# Mutating a minibinder against a helix-turn-helix protein

The target is a helix-turn-helix DNA-binding domain protein from Ruthgordonvirinae.

Target sequence: MIETATLRIDYDEVRKAMKRNGIRSVQTLADDWIGVSLSTLNRQLCGREAPTHAVIAGLVSRLGIRYDRLLVLHDDAVPPASSKKTRTVAA

Starting binder: QSLYKRYRRKFARLFLRKSSDMFDELESIDPKDPKKKEKVFNKAVQENQEIYNEFKEEISELGDGELEKKIEKAYNSQIDLASAIFAEMLKKAA

Structure prediction before any mutation:
């Protein structure tokens, strides 16, 4: 039990900021606004990995997202409700 | 465990809010005045340190050394993140 407090990006806040800035796709956000690969940005937006400083700085300074709205605590013990309803239909 | 999540949440929300207010203030400062930006950032870090010291005293009264270590690690991580974001914003403000 070494590290338990981590921060993640609130993807909904990014979506709102994309709409405000006329950014139609995450590809455009990655290429033209942040300067990272689409794969890297997707992993950070979906919460699979901790966001890098460059991505956070770009989102705050280029898209105008407040730091305290962009970042949320990663709760290791409580999965998102939508992940509980994952539709892995075998039939 | 729930005690850790309670203190983590309280601590993180306060620090995130103060850091956000600091970054908003930094964006209003003339880009050609990096000394004023650094002064604002250093003052905000000092204020966060004072708040953390109050939390540390409160937590130490609980006698839970593991909780103290976890919160200290979270604090150090948040200061490191804020410092790195500050450095990136100085680069982009040019």
């Amino acid at each position: 039990m070494i590290e338990t407090a981590t921060l993640r990006i609130d993807y909904d806040e990014v979506r709102k900021a994309m709409k405000r800035n006329g950014i139609r796709s995450v590809q455009t956000l990655a290429d033209d606004w942040i300067g990272v690969s689409l794969s890297t940005l997707n992993r950070q937006l979906c919460g699979r990995e901790a966001p890098t400083h460059a991505v956070i700085a770009g989102l705050v300074s280029r898209l105008g997202i407040r730091y305290d709205r962009l970042l949320v605590l990663h709760d290791d013990a409580v999965p998102p409700a939508s992940s509980k309803k994952t539709r892995t239909v075998a039939a | 465990q729930s005690l850790y999540k309670r203190y983590r949440r309280k601590f993180a929300r306060l620090f995130l809010r103060k850091s956000s207010d600091m970054f908003d203030e930094l964006e209003s400062i003339d880009p050609k005045d990096p000394k004023k930006k650094e002064k604002v950032f250093n003052k905000a870090v000092q204020e966060n340190q004072e708040i953390y010291n109050e939390f540390k005293e409160e937590i130490s009264e609980l006698g839970d050394g593991e909780l103290e270590k976890k919160i200290e690690k979270a604090y150090n991580s948040q200061i490191d993140l804020a410092s790195a974001i500050f450095a990136e914003m100085l680069k982009k403000a040019a």

All structures and binding effects described here are computed predictions, not measurements.

## 1. A74I and E88K

The first mutant combines A74I and E88K, and predicted binding holds. Binder position 74 goes from no steady contact to grazing target T4. Binder E88 rests against target H53 and A57, whereas K88 keeps only A57. The binder also shifts, trading some contacts for others around target Y67. Neither mutation is kept.

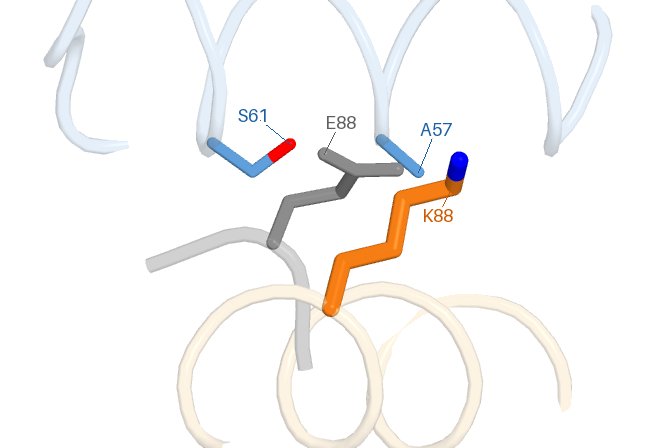
E88K near target A57 and S61, with the old binder overlaid on the new pose (old side chain gray, new one orange, target residues blue). In every panel, a dashed line is a polar contact in that particular model; the description keeps to bonds found in a majority of the models.

## 2. L81K

In this binder, L81K reduces predicted binding. The parent's L81, on helix 3, packs against target H53 and I56, and the mutant cannot be placed reliably. A likely reason is the cost of burying a charge where a nonpolar side chain fits. Leucine stays.

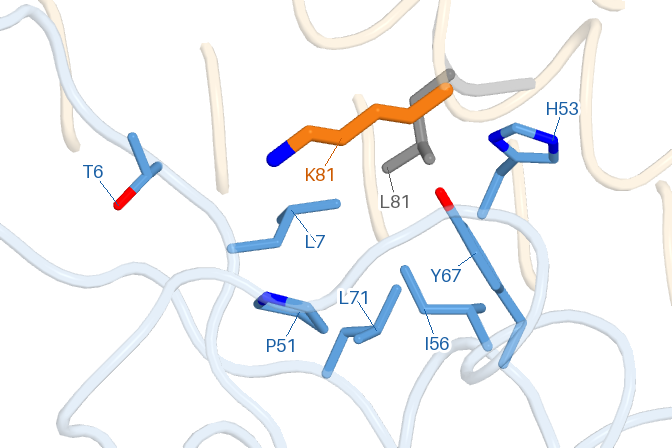
L81K among target residues including H53, I56 and Y67.

## 3. R9L

Against the parent, the R9L mutant ties on predicted affinity. Both side chains lie against target L73, suggesting that this helix 1 contact needs hydrocarbon more than charge. Elsewhere, binder I85 loses touch with target I56. The parent is unchanged.

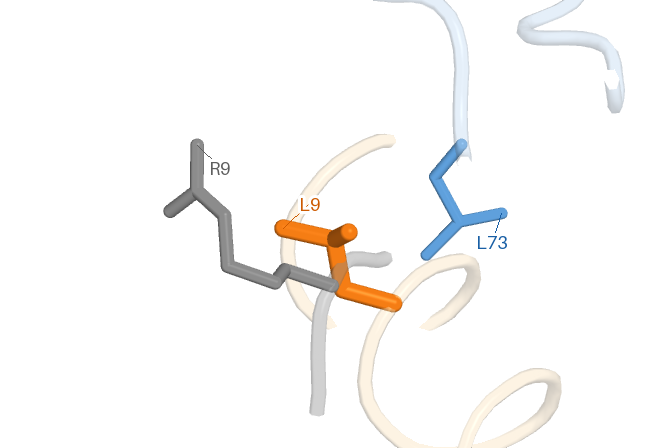
R9L beside target L73.

## 4. D21N and E27D

Together, D21N and E27D compromise modelled affinity. In the parent, D21 forms a salt bridge with target R66, while E27 only brushes target V60 and S61. The mutant has no dependable pose. Losing the negative charge beside target R66 is a plausible cause, but D21N is not tested alone. Both are dropped.

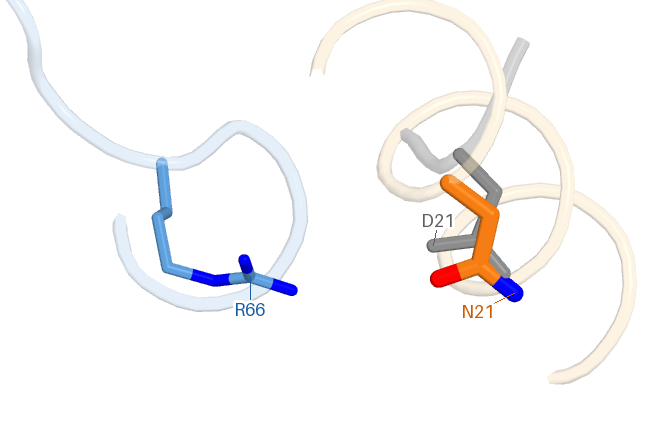
D21N beside target R66.

## 5. R17K and K73M

The computed binding call for R17K with K73M is no change. Binder R17 forms a salt bridge with target D68 but also sits near the like-charged target R66, and binder K73 touches target E3. Neither replacement makes a steady contact. Perhaps the attraction and repulsion at position 17 roughly cancel. The parent stays.

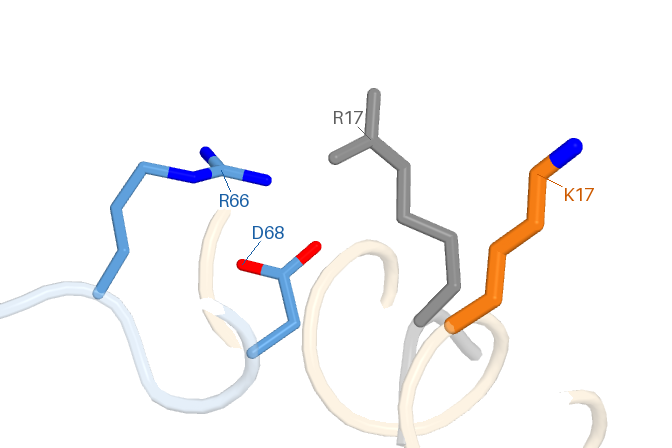
R17K near target R66 and D68.

## 6. L16A and K92R

With L16A and K92R, predicted binding worsens. Binder L16 nestles among target L7, Y67, D68 and L71, whereas binder K92 only skims target I34, G58 and S61. No reliable pose emerges for the mutant. Alanine is probably too short to fill leucine's place, although R92 may contribute to the loss. Neither is kept.

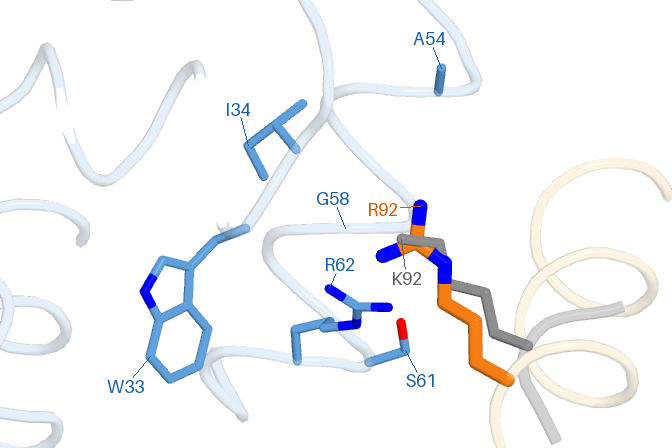
K92R among target residues including I34, G58 and S61.

## 7. F23D and E27D

In this binder, F23D with E27D leaves predicted binding about the same. The parent's F23 leans on target Y67. In a shifted pose, D23 contacts target R66 and Y67 and hydrogen-bonds to the backbone of Y67 and D68, though it approaches D68's negative charge. Binder position 27 goes from brushing target V60 and S61 to a salt bridge with R66. These polar contacts may compensate for the missing ring. The parent is retained.

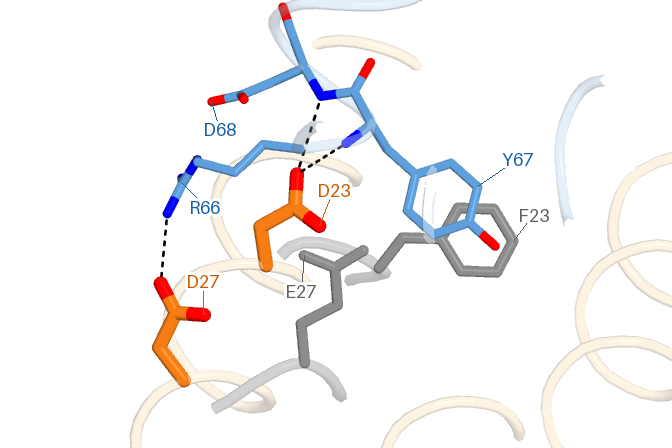
F23D and E27D near target R66, Y67 and D68, with the old binder overlaid on the new pose.

## 8. A74I

Against the parent, the A74I mutant wins on predicted affinity. Alanine has no steady contact and isoleucine only grazes target T4, so the local contacts explain little. Elsewhere, binder S20 gains a hydrogen bond to the backbone of target D68, and binder M89 meets target S61. Comparison with the first mutant suggests that E88K offsets this benefit. A74I is carried forward in a new parent.

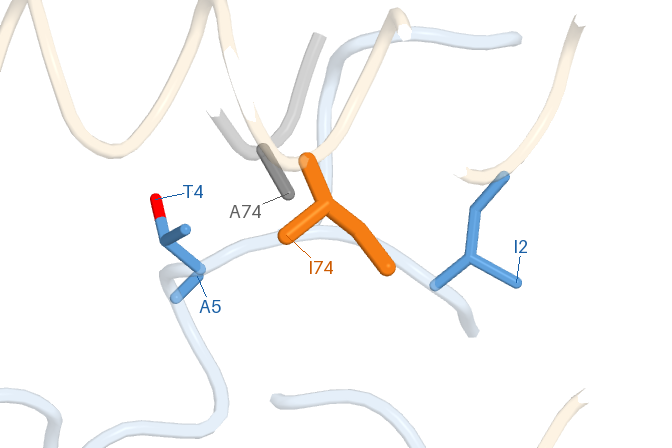
A74I near target I2, T4 and A5.

## 9. I85F

The I85F mutation severely compromises predicted affinity. Binder I85 fits against target H53, I56 and A57, and with phenylalanine there the complex cannot be modelled confidently. The rigid ring is probably too bulky for this spot on the target helix. Isoleucine stays.

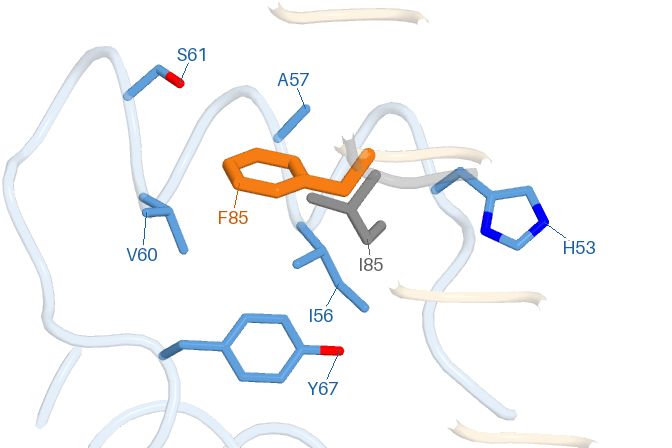
I85F among target residues including H53, I56 and A57.

## 10. E27L and Q78F

The computed binding call for E27L with Q78F is a large gain. Neither polar residue holds a steady target contact in the parent. Now L27, on binder helix 1, packs against target V60 and S61, while F78, on helix 3, reaches target L7. Extending nonpolar packing from both helices likely explains the gain, though the share of each is unknown. Both join the parent.

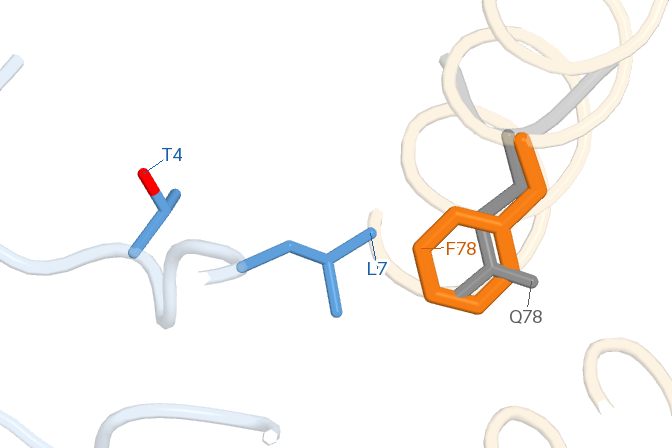
Q78F near target T4 and L7.

## 11. K70R and K92L

With K70R and K92L, predicted binding improves. Binder position 70 has no steady target contact with either side chain. Binder K92 only skims target I34, A54 and G58, whereas L92 settles against A57. Meanwhile, binder R8 loses contact with target A5. The new nonpolar packing is the more visible explanation, but the mutations are not tested separately. Both are carried forward.

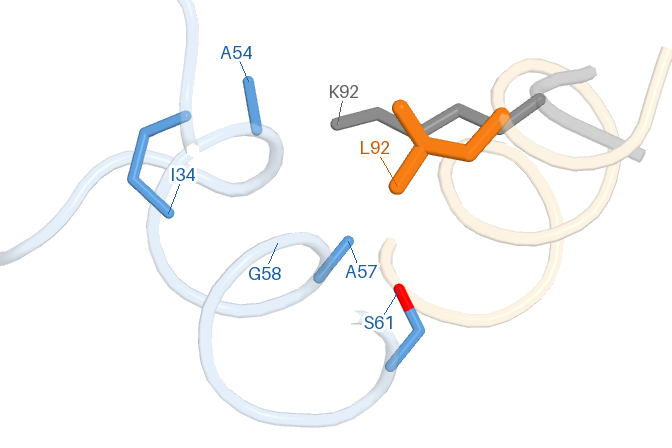
K92L among target residues including I34, A54, A57 and G58.

## 12. S20G

In this binder, S20G does not appreciably alter predicted binding. Binder S20 hydrogen-bonds to target R66 and D68 and to the backbone of Y67 and D68, while glycine makes only glancing contact there. The contacts do not explain the tie, although interface hydrogen bonds often do little more than replace bonds to water. Serine stays.

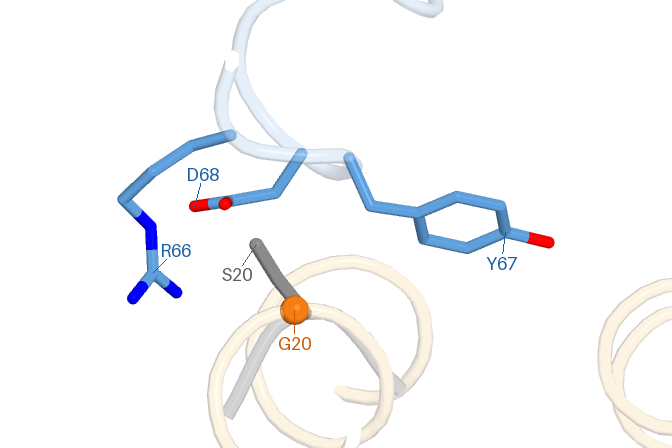
S20G beside target R66, Y67 and D68.

## 13. R8F

Against the parent, the R8F mutant loses on predicted affinity. In this parent, R8 lies along target L73 and forms a salt bridge with target D75. Phenylalanine keeps the packing but cannot pair with the aspartate, which suggests that the charge matters. Binder L81 also loses contact with target Y67. Arginine is retained.

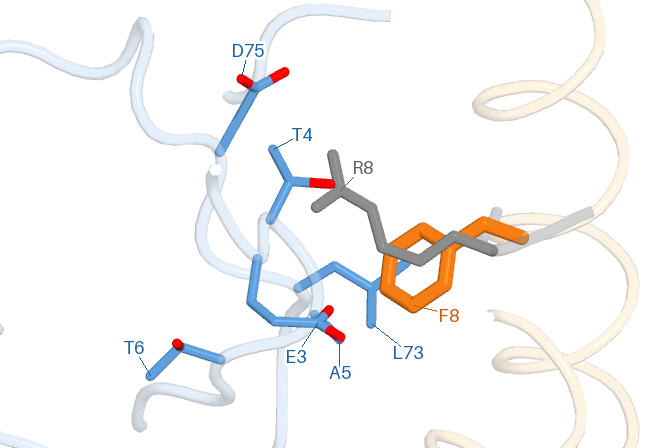
R8F among target residues including L73 and D75.

## 14. E66D and I85V

The E66D and I85V mutations spare modelled affinity. Binder position 66 has no steady target contact before or after. V85 keeps isoleucine's contacts with target H53, I56 and A57 and adds Y67, while binder L81 trades target Y67 for I56. A slightly smaller branched side chain seems to fit where phenylalanine does not. Neither mutation is adopted.

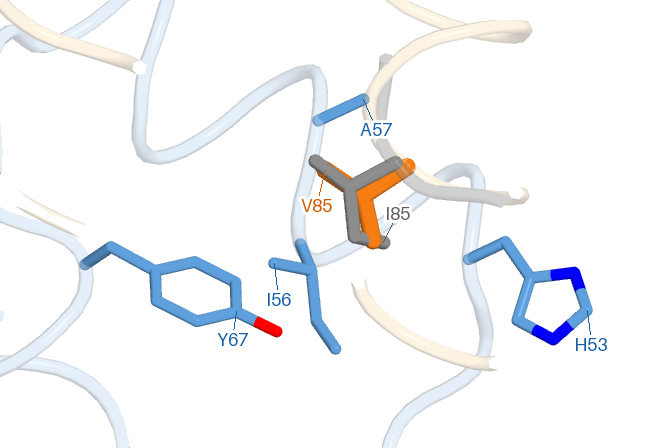
I85V near target H53, I56, A57 and Y67.

## 15. F23V

The computed binding call for F23V is a large loss. Like F23, V23 touches target Y67, and it adds V60, while binder M89 loses target S61. These changes hardly explain so large a drop. Valine may cover the tyrosine less well than a ring does, without the polar contacts that D23 makes in mutant 7's different parent and pose. Phenylalanine stays.

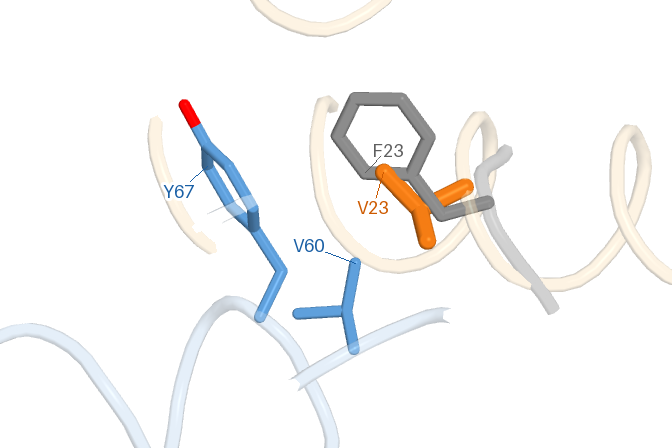
F23V near target V60 and Y67.

## 16. I74L and I85V

With I74L and I85V, predicted binding holds. Binder I74 grazes target E3 in this parent, and L74 contacts it more fully. V85 again keeps target H53, I56 and A57 and adds Y67, as binder L81 switches from target Y67 to I56. These conservative swaps appear to be tolerated, and the parent stands.

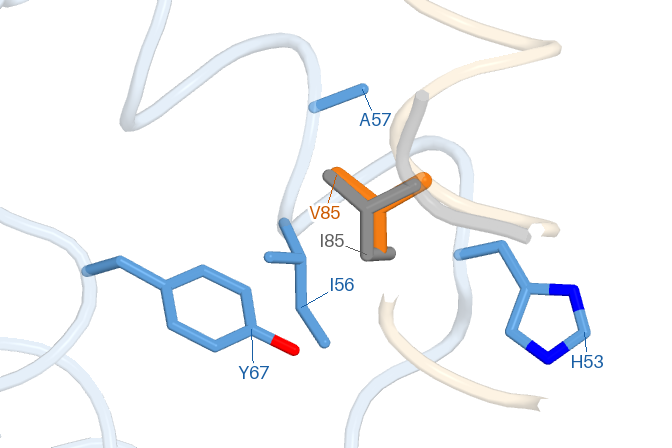
I85V with target H53, I56, A57 and Y67.

## The final design and what the target wants

The best design carries E27L, K70R, A74I, Q78F and K92L. It is predicted to bind far better than the starting binder, with a confidently modelled interface.

Final binder: QSLYKRYRRKFARLFLRKSSDMFDELLSIDPKDPKKKEKVFNKAVQENQEIYNEFKEEISELGDGELEKRIEKIYNSFIDLASAIFAEMLKLAA

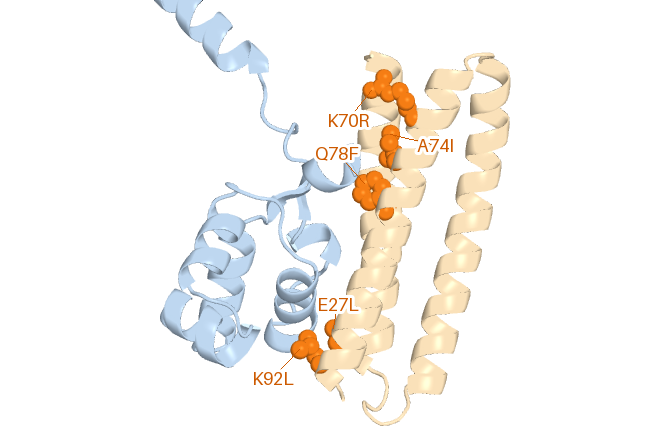
The final complex, with the target pale blue, the binder pale orange and side chains that differ from the start shown as orange spheres.

The predictions favor broad nonpolar packing from binder helices 1 and 3. On helix 1, that means leucine at 16 against target L7, Y67 and L71, and phenylalanine at 23 against target Y67. On helix 3, it means leucine at 81, also by target Y67, and isoleucine or valine at 85 against target H53, I56 and A57. The predicted gains accompany further hydrophobic residues in the binder: I74 alone, L27 together with F78, and L92 alongside R70.

Around that patch, the predictions favor complementary charges: arginine at binder position 8 for target D75, and probably aspartate at 21, which joins binder D24 in pairing with target R66. Binder positions 9, 17 and 20 appear more forgiving.

The binder changes to avoid are lysine at 81, phenylalanine at 8 or 85, and valine at 23. On the weaker evidence of paired mutations, the predictions also disfavor shrinking L16, neutralizing D21 and reversing the charge of E88.